Reading mutations in a minibinder against an EXS domain-containing protein

The target is an EXS domain-containing protein from Didymosphaeriaceae.

Target sequence: MPLFAPLTLYTAHILRLRNLIHRCIKALNRARPAFLALLTSCPADPSPAQLHPFLNYVEIRFAIGLNIREYWAWRAVLAVVRRWGDTAWWVAGLLWAAVGCWVLGRGV

Starting binder sequence: SRELNRRQRRLIRQALRDIRAVESDKSLSKAEKRRDLQRLERKYDARFAELIAEAAEDPDISESELGMLRFAQAGLGFLLKDMADMLDEYRRI

Co-folded model of the target and the binder:
């Protein structure tokens, strides 16, 4: 039955995204002190190199936001696939019951 | 000037201590921490606005020095807003 293969692929991808989000959050926490140091140093006319701690923090935070959006998108896809899979299973069960009733009805 | 830089550094260090206090307080729920970070955002935005207003009245303060204060205000505000927003986004994962 092919319906189990897509579910495992979707679940594996969702878990990979969750793990990536956790790693990115750790990277964000590591980048925060340099950003705070920039704010404390009070540069009068900062060069692009002096702004690197701010730009690095923003880049990591943006990446986290994108991965969170993708995570929830795949969670929604998984929920739809499971719902349609459950519906298909119920329909198959009803069809088996109908065939059984039809066969028994014909026996007499 | 030196006094302006000292006041700015003091505000940033105070903000850092307040942020650590909120983050480390295990008695607070994530919703309570979010509200506290939003309160800190408003607090320090107002304190920097006062400092900027005082600096703007002083003819000895250059536009570069006012730019530094505005950068620090915006940078700290971004950090506090982002930390609060992240608590909301992350708690659902």
């Amino acid at each position: 039955m092919p319906l189990f293969a897509p579910l495992t692929l979707y679940t594996a991808h969702i878990l990979r995204l969750r793990n990536l989000i956790h790693r990115c959050i750790k990277a964000l926490n590591r980048a925060r002190p340099a950003f705070l140091a920039l704010l404390t140093s009070c540069p009068a006319d900062p060069s692009p190199a002096q702004l690197h701690p701010f730009l690095n923090y923003v880049e990591i935070r943006f990446a986290i936001g994108l991965n969170i959006r993708e995570y929830w998108a795949w969670r929604a896809v998984l929920a739809v696939v499971r719902r349609w899979g459950d519906t298909a299973w119920w329909v198959a069960g009803l069809l088996w019951a109908a065939v059984g009733c039809w066969v028994l009805g014909r026996g007499v | 000037s030196r006094e302006l830089n000292r006041r700015q550094r003091r505000l940033i260090r105070q903000a850092l201590r307040d942020i650590r206090a909120v983050e480390s307080d295990k008695s607070l729920s994530k919703a309570e921490k979010r509200r506290d970070l939003q309160r800190l955002e408003r607090k320090y935005d107002a304190r920097f606005a006062e400092l900027i207003a005082e600096a703007a009245e002083d003819p000895d303060i250059s536009e570069s020095e006012l730019g530094m204060l505005r950068f620090a205000q915006a940078g700290l505000g971004f950090l506090l807003k982002d930390m609060a927003d992240m608590l909301d986004e992350y708690r659902r994962i």

Every structure and every effect on binding described here is a computed prediction, and none has been measured.

What does I93R do to binding?

Result: It is predicted to weaken binding relative to the parent, the best design so far, and is dropped. I93, the binder's last residue, lies in a loop and rests against target R18, I68, Y71 and W72. With arginine there, the complex cannot be modelled reliably. A positive charge probably suits this largely hydrophobic patch poorly, especially beside R18.

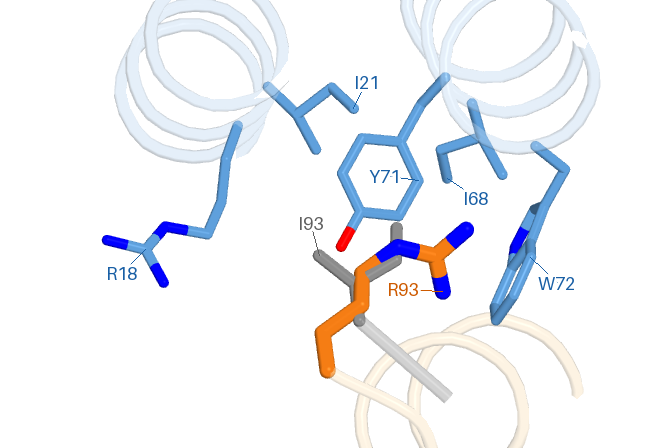
I93R near target R18, I68, Y71 and W72, with the old side chain gray, the new one orange and target residues blue. Dashes in these pictures mark polar contacts in a single prediction; the text counts only contacts that most of the models share.

Does the E89G variant bind better or worse than the parent?

Result: Worse; predicted binding drops, and the parent stays. E89, in binder helix 3, forms a salt bridge with target R61, whereas glycine makes no lasting contact. Elsewhere, binder E23 loses its bridge to target R32 and binder D82 gains one. Losing the side chain may matter, as may glycine's tendency to loosen a helix.

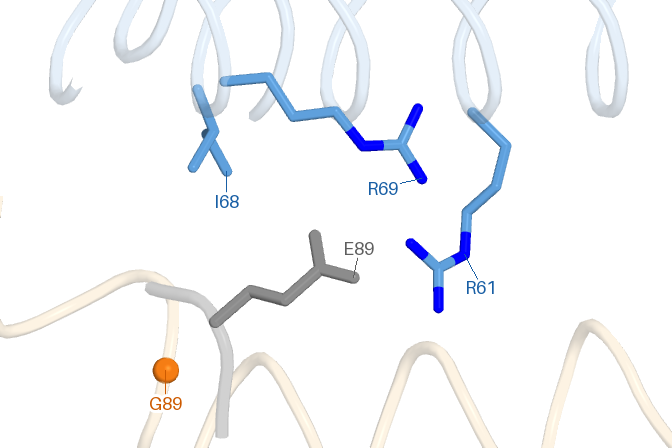
E89G with target R61, I68 and R69.

What is the binding consequence of M68L?

Result: None, by prediction, so the step is not kept. M68 in binder helix 3 lies against target C42 and P43, in a loop. The shorter leucine holds only C42, which suggests that this spot tolerates some change in hydrophobic shape.

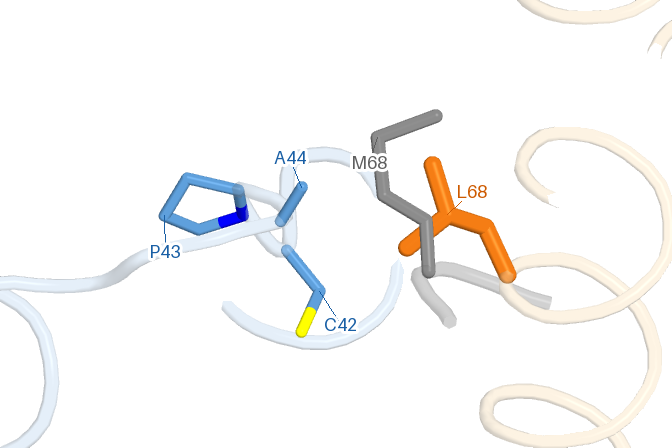
M68L with target C42, P43 and A44.

Should G75M go into an affinity-maturation round?

Result: Yes; it is predicted to boost binding, and this variant becomes the parent. G75 in binder helix 3 only grazes target F35 and L39. Methionine reaches in among F35, L38, L39 and F54, and binder D82 gains a hydrogen bond to target Y57. The long, flexible, nonpolar side chain seems to fill a hydrophobic hollow that glycine leaves empty.

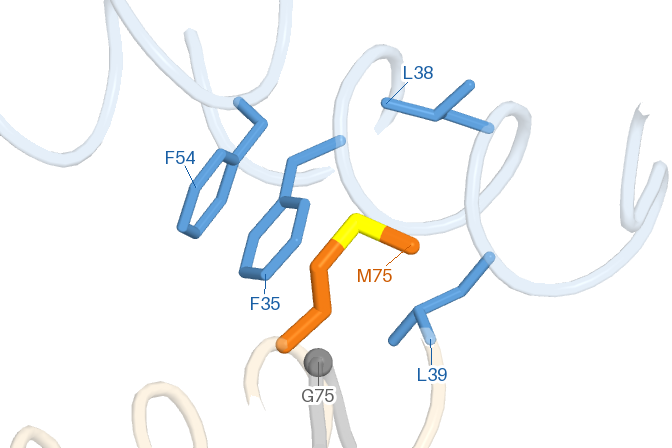
G75M with target F35, L38, L39 and F54.

Up, down or flat: binding after E89H?

Result: Flat in the prediction, and the parent stays. Histidine gives up the salt bridge to target R61 and leans on target I68 instead. Binder D85 now pairs with R61, which may compensate.

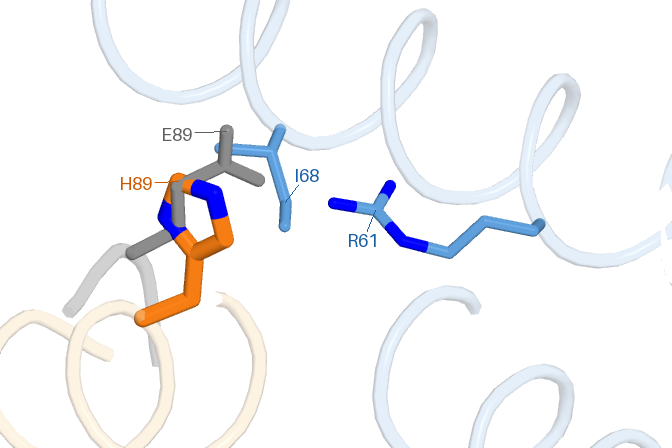
E89H with target R61 and I68.

Does E89Q hurt or help binding?

Result: Neither, as modelled, and it is not kept. Glutamine, similar to glutamate in size but uncharged, also trades target R61 for I68, and binder D85 again takes over the bridge. Binder position 89 apparently does not need a negative charge.

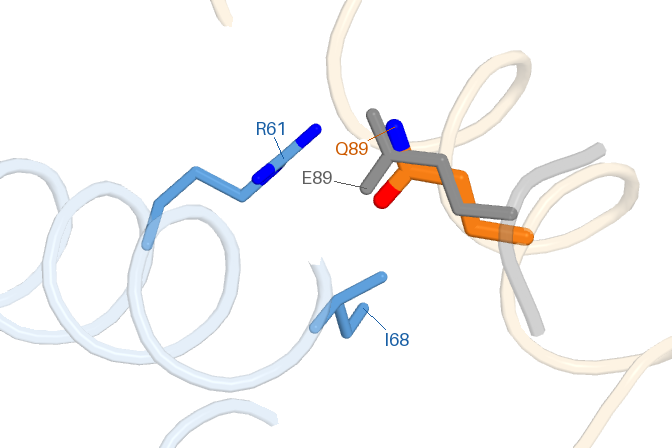
E89Q with target R61 and I68.

What does L16I/Y90T do to binding?

Result: It is predicted to strengthen binding, and both mutations enter the parent. In binder helix 1, L16 only brushes target L36 and T40, while isoleucine settles against L36. In helix 3, Y90 contacts target H22 and I25 and hydrogen-bonds to H22; the smaller threonine keeps only I25. Binder E23 also regains its salt bridge with target R32. A closer fit along helix 1 may outweigh the lost hydrogen bond, but neither mutation is tested alone.

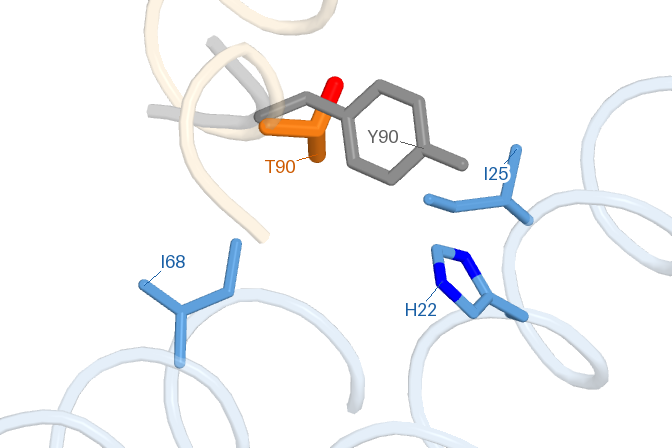
Y90T with target H22, I25 and I68.

Does the M75G/M83D variant bind better or worse than the parent?

Result: Much worse; predicted binding drops sharply, and the pair is discarded. Binder M75 fits against target F35, L39 and F54, which glycine hardly reaches. Further along helix 3, M83 lies against target R32, whereas aspartate forms salt bridges with R32 and R61 and a hydrogen bond with Y57. Given the earlier gain from G75M alone, the emptied hollow is the likelier cause, and the new polar contacts do not make up for it.

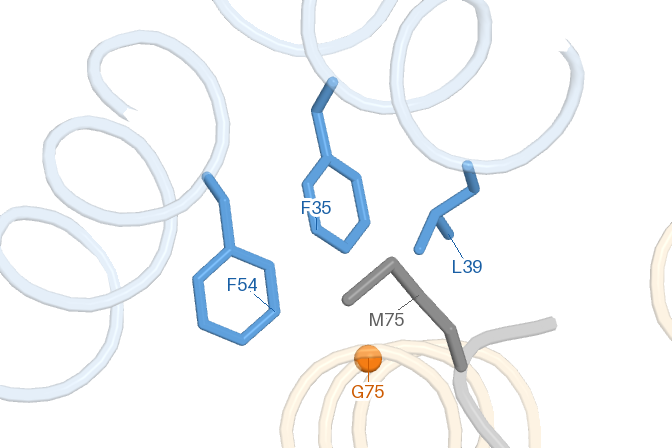
M75G with target F35, L39 and F54.

What is the binding consequence of I16M/I93P?

Result: Decline. The predicted loss is large, and the parent stays. Methionine at binder position 16 still meets target L36, as isoleucine does. Binder I93, however, spans target I21, I68, Y71 and W72, and proline retains only Y71. The short, rigid ring probably covers too little of this patch, though a share for I16M cannot be excluded.

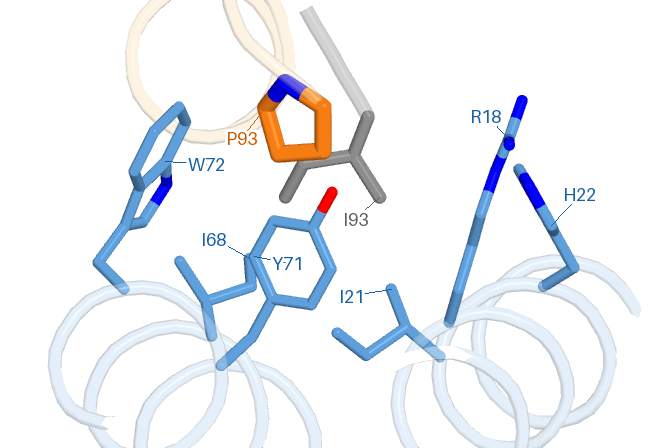
I93P with target R18, I21, H22, I68, Y71 and W72.

Should R13Q/I19F go into an affinity-maturation round?

Result: Optional; predicted binding seems unaffected, and the pair is not carried forward. Both sit in binder helix 1. R13 skims target T40, and glutamine makes no stable contact. I19 has no regular partner, and phenylalanine just reaches target R32. Both positions appear peripheral.

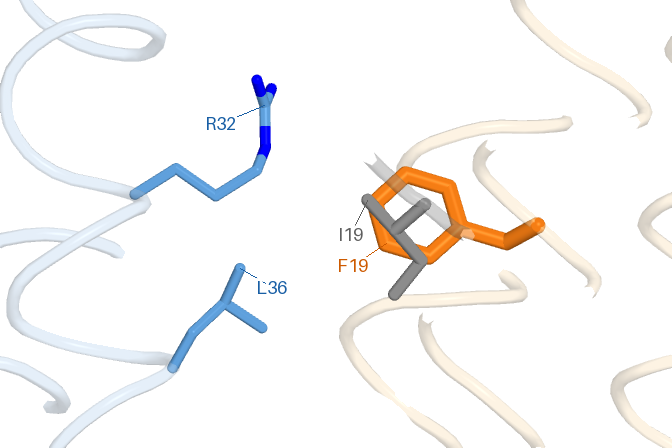
I19F with target R32 and L36.

Up, down or flat: binding after R13Y/L79D/I93V?

Result: Far down in the prediction, so the parent stays. No dependable complex emerges, leaving only the old contacts to reason from. Binder R13 is marginal, I93 covers the patch around target Y71 and W72, and L79 in helix 3 nestles against target R32, F35, L36 and Y57. Burying aspartate beside F35 and L36 would plausibly be costly, and valine shortens the terminal side chain, but these effects cannot be separated.

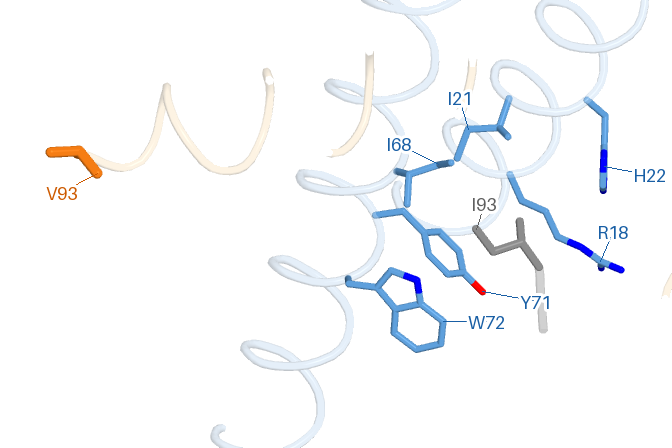
I93V, with the variant laid onto the earlier design's pose, beside target R18, I21, H22, I68, Y71 and W72.

Does I12N/M75R hurt or help binding?

Result: It hurts badly in the prediction and is dropped. I12 in binder helix 1 rests on target L39, and asparagine swaps this for a hydrogen bond to that residue's backbone. Arginine at binder position 75 keeps L39 but loses target F35 and F54. Both put polar groups on a greasy surface, so either or both could be responsible.

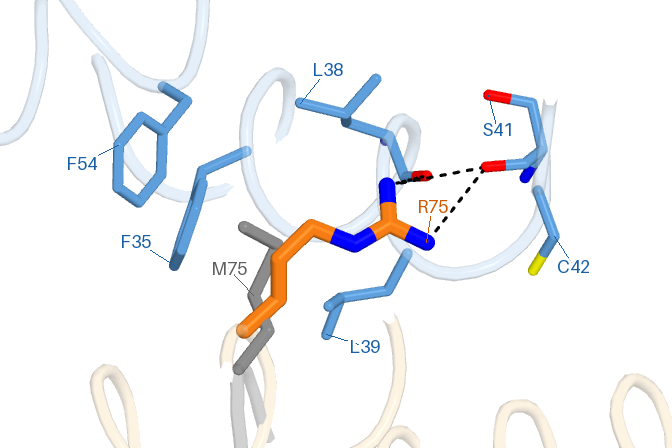
M75R with target F35, L38, L39, S41, C42 and F54.

What does E89I do to binding?

Result: Nothing notable; predicted binding holds steady, and the parent stays. Isoleucine exchanges the bridge to target R61 for contact with target I68, while binder I93 loses its own contact with I68. Histidine, glutamine and isoleucine all serve at binder position 89, so glycine's cost probably reflects a missing side chain or a looser helix more than a missing charge.

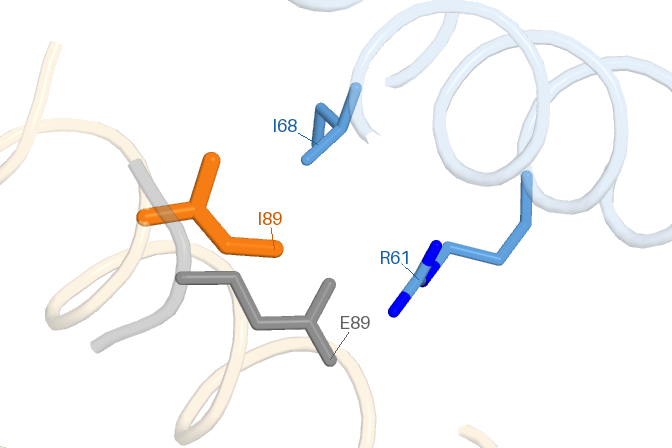
E89I with target R61 and I68.

Does the I12D/M75Q/E89R variant bind better or worse than the parent?

Result: Much worse by prediction, and it is set aside. The variant finds no trustworthy position on the target. In the parent, binder I12 and M75 cover target L39, with M75 also reaching F35 and F54, so polar replacements probably disrupt that cluster. Arginine at binder position 89 might also repel target R61, the glutamate's partner. No single mutation can be blamed.

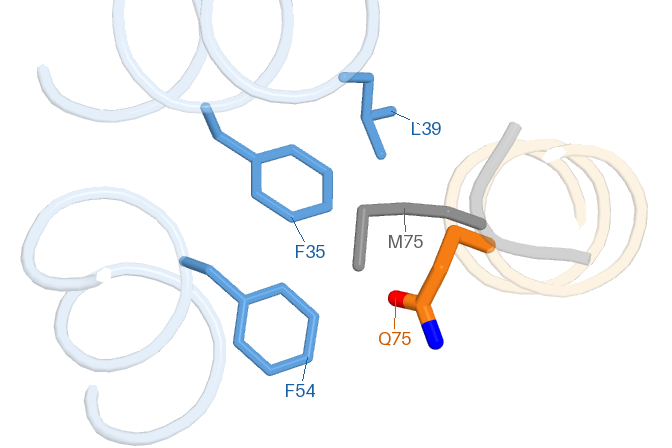
M75Q with target F35, L39 and F54.

What is the binding consequence of F71L/F78Y/M83D?

Result: Improvement, as predicted, and this variant becomes the parent. All three lie in binder helix 3. F71 has no consistent contact in the preceding parent, whereas leucine meets target P46. F78 only grazes target F54, whereas tyrosine lies against F54, Y57 and V58. Aspartate at position 83 turns a nonpolar contact with target R32 into a salt bridge. Better packing and charge pairing may both contribute, though the credit cannot be divided. That M83D is acceptable here supports M75G as the main cause of the loss when those two were paired.

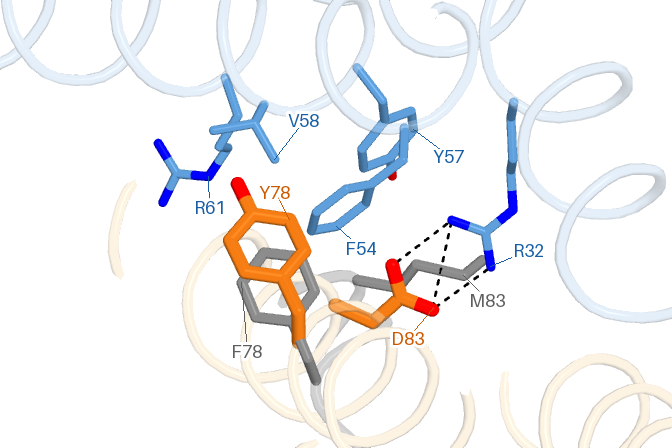
F78Y and M83D with target R32, F54, Y57, V58 and R61.

Should I93V go into an affinity-maturation round?

Result: No; it is predicted to undermine binding severely, and the parent stays. Binder I93 sits against target I68, Y71 and W72, and with valine the binder cannot be placed with confidence. Valine is just one carbon smaller, so reduced coverage is a possible but thin explanation for so large a fall.

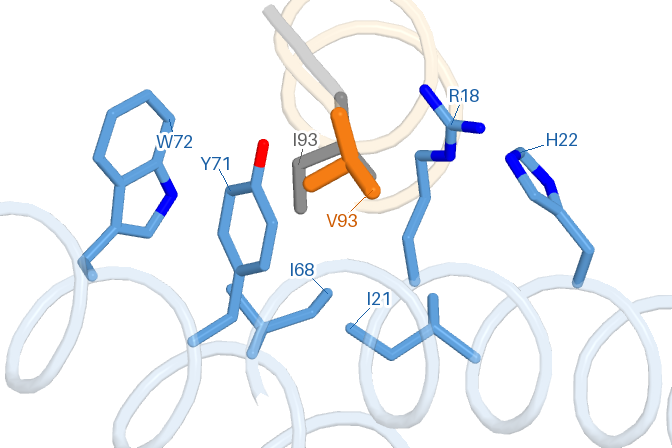
I93V with target R18, I21, H22, I68, Y71 and W72.

Up, down or flat: binding after R20E/I93V?

Result: Flat in the prediction, and neither mutation is kept. R20 in binder helix 1 lightly touches target L36, and glutamate has no persistent contact. Valine at binder position 93 now holds target Y71 and W72, exchanging I68 for I21. The contacts do not explain why R20E would offset I93V. Valine can evidently fit, so the large loss with I93V alone deserves caution.

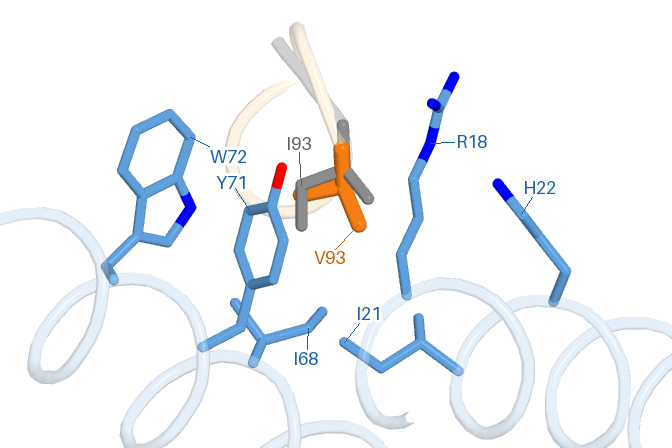
I93V, from the R20E/I93V variant, with target R18, I21, H22, I68, Y71 and W72.

Does A72S hurt or help binding?

Result: It hurts greatly in the prediction and is dropped. At position 72 of binder helix 3, both alanine and serine make only glancing contact with target L39. A hydroxyl may be unwelcome beside that hydrophobic residue, and serine favors helices less, but the contacts do not account for the size of the loss.

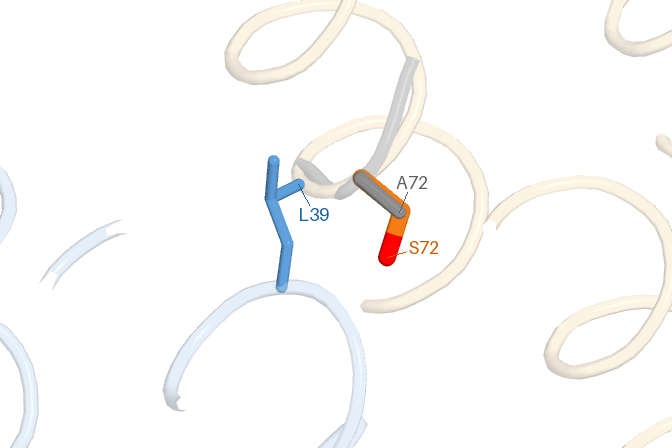
A72S with target L39.

The best design overall carries L16I/F71L/G75M/F78Y/M83D/Y90T. It is predicted to bind far better than the starting design, with a confidently modelled interface.

Final binder sequence: SRELNRRQRRLIRQAIRDIRAVESDKSLSKAEKRRDLQRLERKYDARFAELIAEAAEDPDISESELGMLRLAQAMLGYLLKDDADMLDETRRI

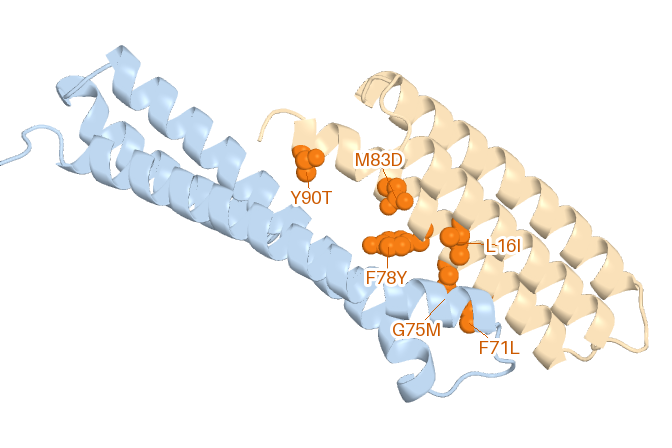
The whole final complex, with the target pale blue, the binder pale orange and side chains that differ from the start as orange spheres.

The predictions favor a binder that covers the target's hydrophobic surface around F35, L38, L39 and F54. The clearest evidence is for a long nonpolar side chain, methionine, at binder position 75. Around it, binder I12 and L76 meet target L39, I16 meets L36, L79 meets F35, and the aromatic Y78 lies against F54, Y57 and V58. Binder M68 and L71 cover the target loop from C42 to P46. At the other end, isoleucine is the safest choice at binder position 93, against target I68, Y71 and W72, with valine uncertain.

The favored design also sets acidic residues opposite the target's arginines: binder E23 and D83 face R32, and D82 and E89 face R61. Of these, position 89 accepts polar or nonpolar replacements, while positions 13 and 19 in helix 1 seem to matter little.

The predictions argue against glycine at binder positions 75 and 89, serine at 72 and arginine at 93. On evidence from combined mutations only, they also disfavor proline at 93 and polar or charged side chains at 12, 75 and 79, where the target presents its hydrophobic face.